The target is a glutaredoxin family protein from a Chloroflexota bacterium.

Target sequence: MALQPHPGTLLLYRRTDCTLCDEARILVQAALEQRVLRGESAVSVREVDVASDAELERRFGASVPVLSIDGMELGLAVSGRQIQAFLDRALGRAV

Starting antibody Fv, numbered sequentially along each chain, with H: marking heavy-chain residues, L: light-chain residues and no prefix the target's: VH: QVQLQESGPELVKPGASVKISCKASGYTFTKYEMSWVKQSNGKSLEWIGIILPKSGGTNYNQKFKGKATLTVDQASSTAYMQLNSLTSEDSAVYYCVRMDQGQGVLDYWGQGTTLTVSS VL: DIVLTQSPSSIYASLGERVTLTCKASQDITDLFNWFQQKPGKSPKTLIYRSDRLMDGVPSRFSGGGSGQDYSLTISSLEFEDIGIYYCLQLSPNTYTFGGGTRLEIK

Computed backbone of the complex, before any changes:
């Protein structure tokens, strides 16, 4: 029986011309691929430019890149270890 | 040639307010953030806060909430820091520092503004 | 709160020596880590960002490294113009934290 992918979307808040944000995208993709290899559901990723909305700029502008899913957030998400731990906390981890 | 030119030294009495300016040149002012840093006794460095010139959005070190207010004037490419209710503990050199958040670096420093608070 | 401890507070070294300055964080941090130099009477100058990346115009004798809680700045061959105070800085959400500085002098 095939399992459905997890319906949630991981948001990556970013800016244009942001090297840290580009690196975060790569690290997030790698972390999600590792989770799928160990049997976790797939998660889609959506990038959001904080400059597109004054409230996003106010909330996240000094902390990009920011990961967000299911009401949880990780600011300055530039460490693979922190990103893995964040995803495990937000999405759970198979044993 | 990125340059940050701060206003001149200030000698003020306790209880007064002061507004320090930082005029930026050599880059697109709204593309980078501006931080402010306090240097006490010629050595100790403390981050005060950051302002995003495009939106005017700010984030402060908790220690400086209520003490410092950061603003910008985009038309003149100038950042400002106002310090209120001055005491002798506010005597320090204050730097404006450009933040390149996309690279994670405080990359260019102003020359510093010496503030002396004396009775 | 994250604390950065730089030790020792002063280093005395000879011209041409390899010098290593250390900065220890009170908890694991990221590579959002800068080093800067302050010469007497001058404003600071940023040397290194992302823990190991040199700013443009910084001599290649400078290098940075480390991870987790332990970070270092190395000068491969000390020159006279390297005298000054060196500070580390970490960037995290809602706060930036500086080390207390290490004074580098020629003996």
């Amino acid at each position: 029986m095939a399992l459905q992918p997890h319906p949630g979307t991981l948001l990556l808040y970013r800016r244009t011309d942001c090297t840290l944000c580009d690196e975060a995208r790569i690290l997030v993709q790698a972390a999600l691929e590792q989770r799928v290899l160990r049997g976790e559901s797939a998660v889609s990723v959506r990038e959001v430019d904080v400059a597109s909305d004054a409230e996003l700029e106010r909330r996240f502008g000094a902390s990009v890149p920011v990961l967000s899913i299911d009401g949880m957030e990780l600011g300055l998400a530039v460490s693979g270890r922190q990103i893995q731990a964040f995803l495990d906390r937000a999405l759970g981890r198979a044993v | 040639q990125v340059q940050l030119q701060e206003s001149g030294p200030e000698l003020v009495k306790p209880g007064a307010s002061v507004k320090i300016s930082c005029k930026a040149s050599g880059y697109t002012f709204t593309k980078y953030e501006m931080s402010w840093v306090k240097q006490s006794n010629g050595k100790s460095l403390e981050w005060i806060g950051i302002i995003l010139p495009k939106s005017g959005g700010t984030n402060y070190n908790q220690k400086f909430k209520g003490k410092a207010t950061l603003t910008v004037d985009q038309a003149s490419s100038t950042a400002y820091m106002q310090l209120n209710s001055l005491t002798s503990e506010d005597s320090a050199v204050y730097y404006c520092v450009r933040m390149d958040q996309g690279q994670g670096v405080l990359d260019y420093w102003g020359q510093g503004t010496t503030l002396t608070v004396s009775s | 709160d994250i604390v950065l401890t730089q030790s020792p507070s002063s280093i005395y070294a000879s011209l041409g020596e390899r010098v290593t300055l250390t900065c220890k964080a009170s908890q694991d941090i990221t590579d959002l880590f800068n080093w800067f130099q302050q010469k007497p009477g001058k404003s600071p100058k940023t040397l290194i960002y992302r823990s190991d990346r040199l700013m443009d115009g910084v001599p290649s004798r400078f290098s940075g490294g480390g991870s987790g809680q332990d970070y270092s700045l190395t000068i491969s061959s000390l020159e006279f113009e390297d005298i000054g105070i060196y500070y580390c800085l970490q960037l995290s959400p809602n706060t930036y934290t500086f080390g207390g500085g290490t004074r580098l002098e020629i003996k």

Every structure and binding outcome here is computed, and none has been measured.

The first design makes the swap L:Phe33Val in CDR-L1, where the phenylalanine has no lasting contact with the target. The change is predicted to stabilize the complex, and this design becomes the incumbent, the best so far and the base for further swaps. The valine makes no steady contact either, but over in CDR-H3, H:Gln101 gains a hydrogen bond to Arg15 and gives up one to the Val64 backbone. The effect is presumably indirect, perhaps through the way the loops settle around a smaller side chain.

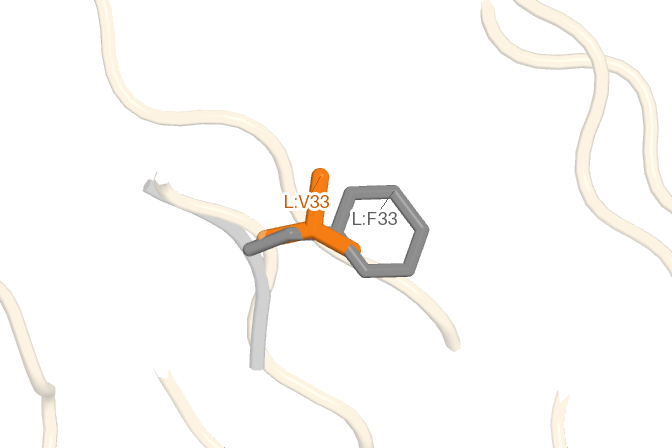
L:Phe33Val, with no target residue near enough to draw; close-ups show the old side chain in gray, the new one in orange and target residues in blue. Here and below, any dashes link polar atoms that lie close in one sampled model; the text goes by what most predictions agree on, which may be fewer bonds.

H:Pro53Thr replaces a CDR-H2 proline that also makes no steady contact. Computed binding goes up, and the threonine is carried forward. It does not engage the target, and H:Gln101 actually loses its backbone hydrogen bond and packing with Ala62, so the contacts do not explain the gain. Removing the proline ring may let the loop relax, but that is a guess.

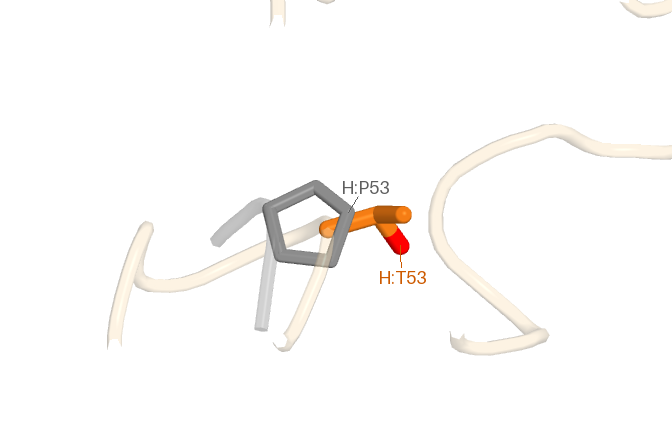
H:Pro53Thr, with no target residue close enough to appear.

The next design is H:Ile50Phe/H:Gln101Leu. The CDR-H2 isoleucine only grazes Ala62, while the glutamine hydrogen-bonds to Arg15 and the Gly61 backbone and rests against Val64. Together the swaps are expected to hurt, and the incumbent stays. Both new side chains settle against Ala62, and H:Leu52 loses its own contact there. Leucine cannot make the amide's hydrogen bonds, which seems the likeliest cost, though crowding by the phenylalanine could contribute too.

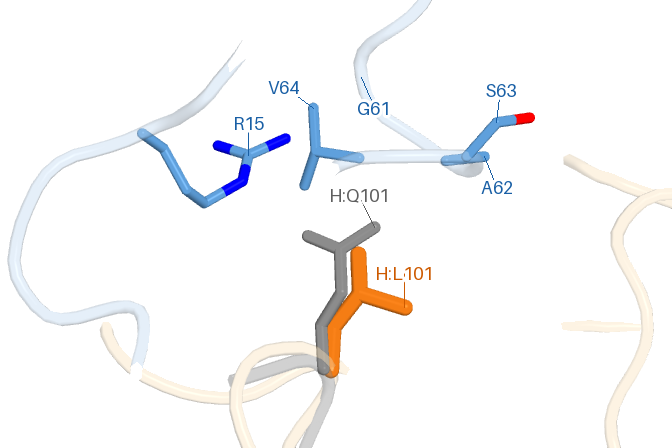
H:Gln101Leu beside target residues Arg15, Gly61, Ala62, Ser63 and Val64.

In CDR-L3, L:Asn94Thr changes a residue with no persistent target contact. The modelled interaction is essentially unchanged, so the asparagine remains. Threonine finds no partner either, and one small polar side chain apparently serves as well as the other here.

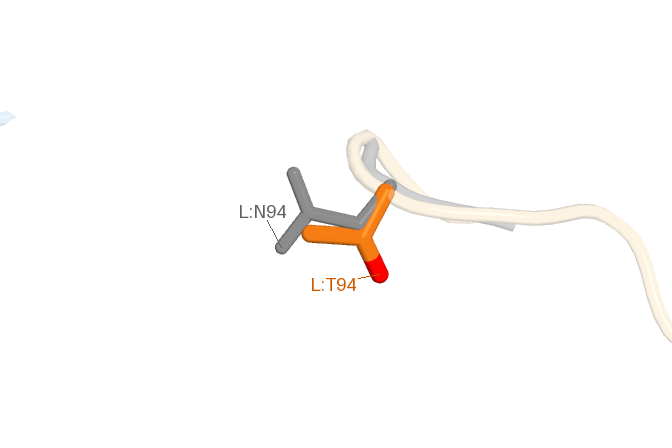
L:Asn94Thr, where no target residue lies within drawing range.

L:Leu32Trp alters a CDR-L1 leucine that nestles against Leu20, Leu76 and Val78. This swap is predicted to destabilize the complex severely and is dropped. The variant cannot be placed on the target with any confidence, so there are no new contacts to read. Tryptophan is hydrophobic, like the patch, but its broad, rigid ring is probably the wrong shape for a space that leucine fits.

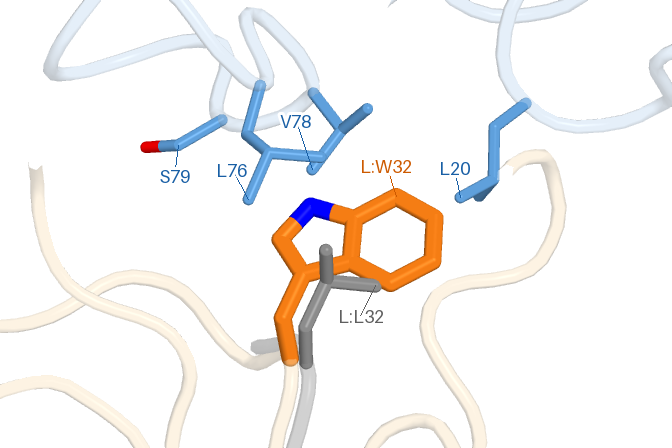
L:Leu32Trp, laid onto the earlier design's pose, with target residues Leu20, Leu76, Val78 and Ser79.

One position earlier, L:Asp31Glu lengthens an acidic side chain that has no steady hold on the target. Computed binding hardly moves, and the incumbent keeps its aspartate. The glutamate just brushes Ser79 and Arg81 without forming a salt bridge, so the added reach seems to buy little.

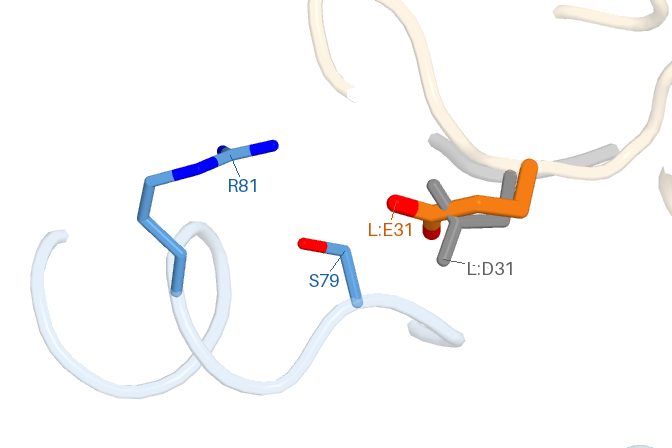
L:Asp31Glu near target residues Ser79 and Arg81.

With L:Leu32Pro, the swap again falls on the leucine lying against Leu20, Leu76 and Val78. The modelled interaction gets much weaker, and the leucine stays. Once more, no reliable binding arrangement emerges. Proline reaches less far and constrains the backbone, so it may both vacate the patch and distort the loop. Taken with tryptophan, this suggests that the site needs a particular shape as well as nonpolar character.

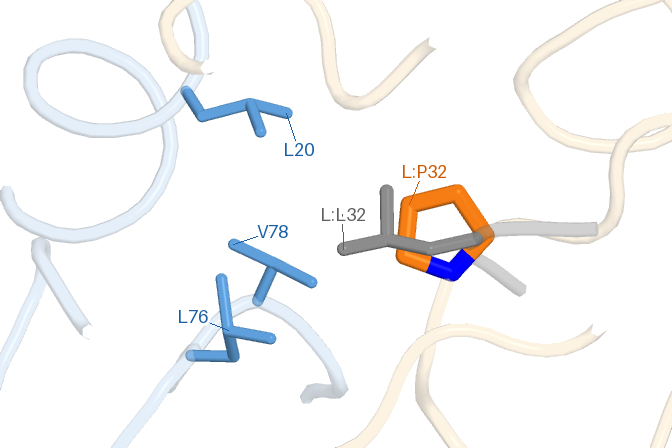
L:Leu32Pro, superimposed on the earlier design's pose, with target residues Leu20, Leu76 and Val78.

L:Asp28Ser acts on the CDR-L1 aspartate that forms a salt bridge with Arg81. It is expected to hurt binding and is not kept. The serine barely reaches the arginine. Being short and neutral, it cannot replace a carboxylate opposite a positive charge, and the lost ion pair is the natural explanation.

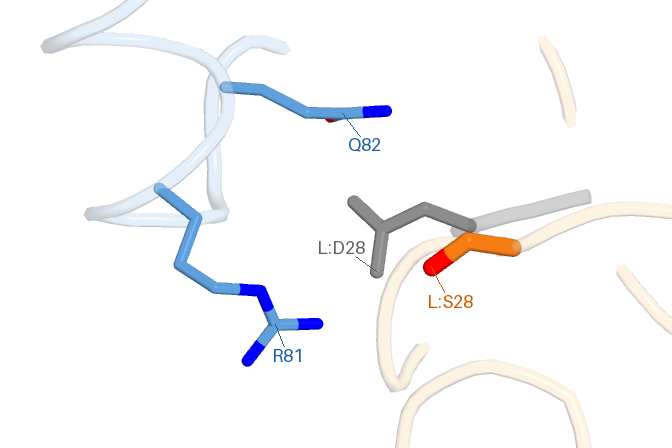
L:Asp28Ser with target residues Arg81 and Gln82.

H:Leu52Gln/L:Thr30Val changes both chains at once. In the incumbent, the CDR-H2 leucine lies against Gly61 and Ala62, and the CDR-L1 threonine against Val78 and Ser79. Computed binding goes down, so neither swap is adopted. The glutamine trades the leucine's packing for a hydrogen bond to Arg15, while H:Asn59 picks up contact with Ala62. The valine keeps Val78 but loses Ser79. Each position gives up some close contact, and either could be responsible.

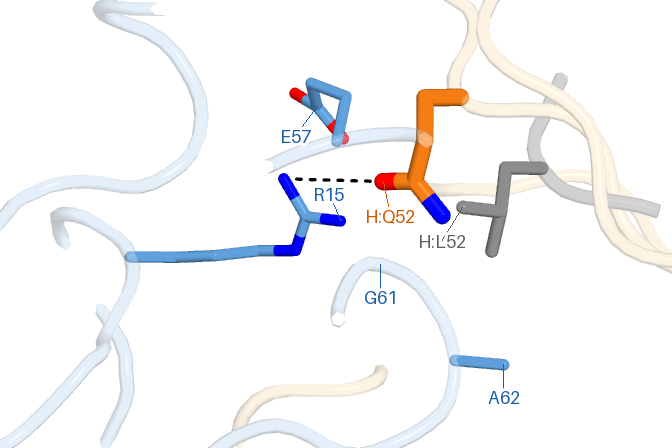
H:Leu52Gln among target residues Arg15, Glu57, Gly61 and Ala62.

H:Leu52Tyr/L:Ile29Gln pairs another replacement of that leucine, over Gly61 and Ala62, with a swap at a CDR-L1 isoleucine that only skims Arg81 and Gln82. The pair is predicted to destabilize the complex, leaving the incumbent in place. Yet the interface looks busier. The tyrosine lies against Arg15, Glu57 and Gly61 and hydrogen-bonds to the backbone of Gly61 and Ala62, and the backbone of L:Gln29 bonds to Gln82. H:Ser55 gains a hydrogen bond to Glu57, and H:Asn59 bonds to the Arg58 backbone and touches Ala62, while L:Thr30 loses Val78. These contacts do not readily account for the result. Polar groups must shed water to pair up, so new hydrogen bonds need not be a net gain.

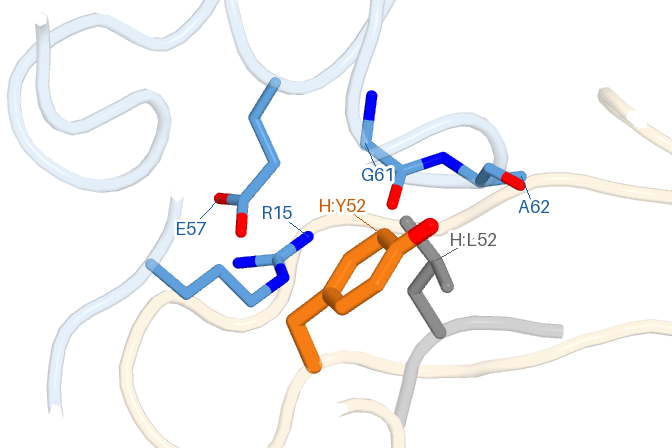
H:Leu52Tyr with Arg15, Glu57, Gly61 and Ala62 of the target.

H:Leu52Asn changes the same leucine with no accompanying swap. Here the modelled interaction gets far weaker, and the design is set aside. Asparagine hydrogen-bonds to Glu57 but no longer covers Gly61 and Ala62. Since it is close to leucine in size, polarity is the likely problem. All the replacements tried here bring in a polar group, which is consistent with this stretch of target loop preferring a nonpolar cover, although only asparagine is tested alone.

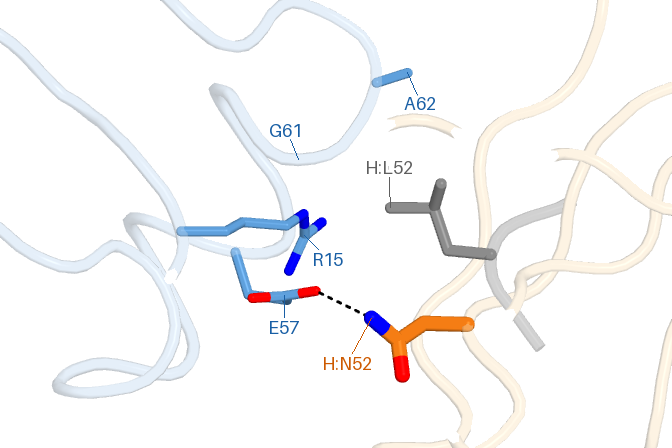
H:Leu52Asn alongside target residues Arg15, Glu57, Gly61 and Ala62.

Back in CDR-L3, L:Leu91Phe enlarges a side chain that makes only glancing contact with Leu76. It is expected neither to help nor to hurt appreciably, and the leucine is retained. The phenylalanine's contact with Leu76 is just as marginal, which suggests room for a ring but little reward for this one.

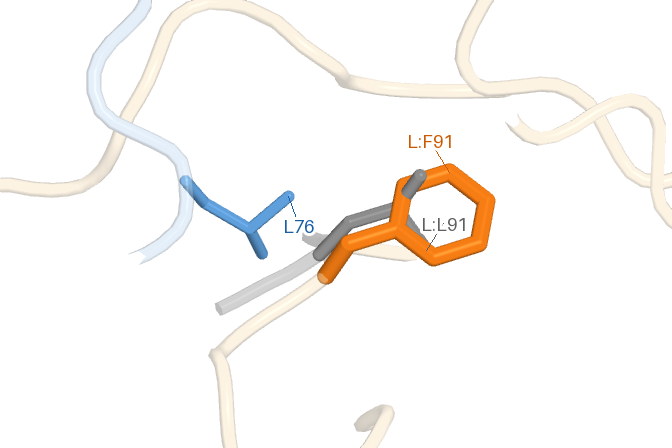
L:Leu91Phe next to target residue Leu76.

H:Gly102Tyr/L:Leu91Trp combines a swap at that same peripheral leucine with one in CDR-H3, where the glycine makes backbone-to-backbone hydrogen bonds with Thr19 and Leu20. Computed binding drops sharply, and both are discarded. The tryptophan does rest against Leu76, and the tyrosine against Arg15 and Cys18, but the backbone bond to Thr19 is gone, leaving the one to Leu20. Having no side chain probably lets glycine bring the loop right up to this helix. Still, tryptophan is bulkier than the tolerated phenylalanine and may share the blame.

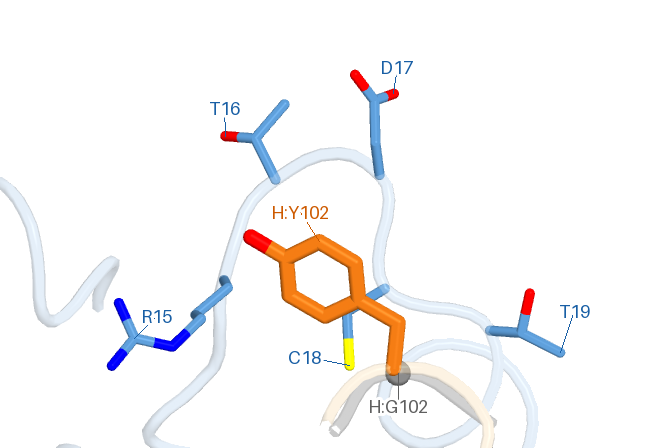
H:Gly102Tyr with target residues Arg15, Thr16, Asp17, Cys18 and Thr19.

H:Gly57Tyr puts a ring on a CDR-H2 glycine that has no steady target contact. The swap is expected to help, and this design takes over as the incumbent. The tyrosine lies against the target's Glu57 and Arg58, with no contacts lost elsewhere. Although charged at their tips, both helix residues have aliphatic stems that an aromatic face can cover, so the gain plausibly comes from burying surface the binder had left unused.

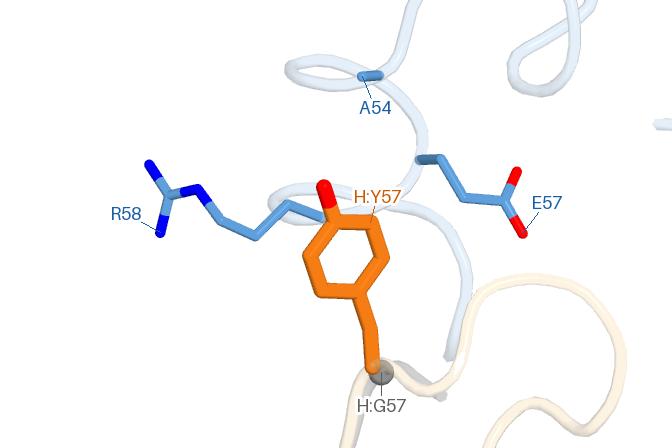
H:Gly57Tyr near target residues Ala54, Glu57 and Arg58.

H:Tyr57Phe/L:Ile29Thr takes the hydroxyl off that ring, which rests on Glu57 and Arg58, and changes the isoleucine at the fringe of Arg81 and Gln82. The modelled interaction gets stronger, and both swaps are kept. Phenylalanine holds the same contacts, suggesting that the ring is what matters. The backbone of L:Thr29 hydrogen-bonds to Arg81 and Gln82, and L:Asp31 gains a salt bridge to Arg81, while L:Thr30 loses Val78. CDR-L1 may be better seated against this helix, but the credit cannot be divided between the swaps.

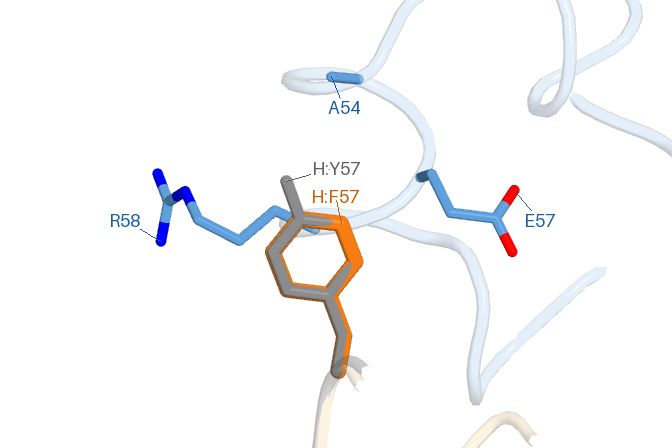
H:Tyr57Phe with Ala54, Glu57 and Arg58 of the target.

That design is the best overall, carrying H:Pro53Thr/H:Gly57Phe/L:Ile29Thr/L:Phe33Val relative to the start. Its predicted binding is far stronger than the starting antibody's, and its interface is modelled with confidence.

Final sequence: VH: QVQLQESGPELVKPGASVKISCKASGYTFTKYEMSWVKQSNGKSLEWIGIILTKSGFTNYNQKFKGKATLTVDQASSTAYMQLNSLTSEDSAVYYCVRMDQGQGVLDYWGQGTTLTVSS VL: DIVLTQSPSSIYASLGERVTLTCKASQDTTDLVNWFQQKPGKSPKTLIYRSDRLMDGVPSRFSGGGSGQDYSLTISSLEFEDIGIYYCLQLSPNTYTFGGGTRLEIK

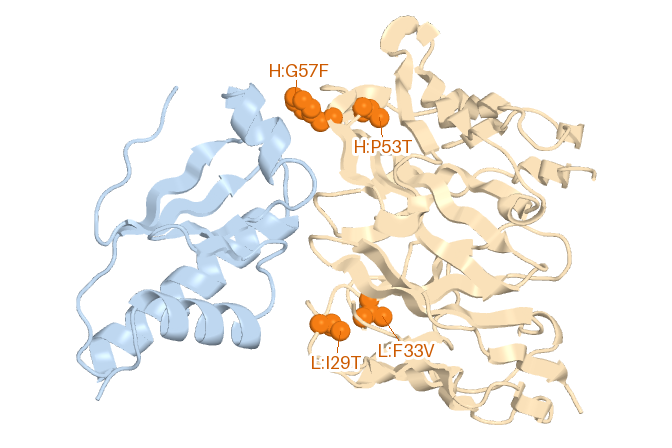
The whole final complex, with the target in pale blue, the binder in pale orange and side chains that differ from the start as orange spheres.

For this target, the predictions favor well-fitted nonpolar side chains at a few sites: L:Leu32 against Leu20, Leu76 and Val78, H:Leu52 over Glu57, Gly61 and Ala62, and an aromatic ring at H:57 against Glu57 and Arg58. In CDR-H3, they support keeping the amide of H:Gln101 for Arg15 and the Gly61 backbone, and glycine at H:102 for backbone pairing with Thr19 and Leu20, though both are tested only in paired swaps. Arg81 favors an acid at L:28, joined in the best design by L:Asp31 and the backbone of L:Thr29. Untested but present in the modelled interface are L:Arg50 pairing with Glu23, H:Gln103 bonding to Thr19, H:Ser55 against Glu57, and L:Pro93 against Gly75 and Leu76. Away from direct contact, L:Val33 and H:Thr53 are also preferred.

The predictions argue against tryptophan or proline at L:32, polar replacements at H:52, losing the charge at L:28 and, more tentatively, bulk at H:102. They favor adding contact on unused surface while preserving the close packing and polar pairs already in place.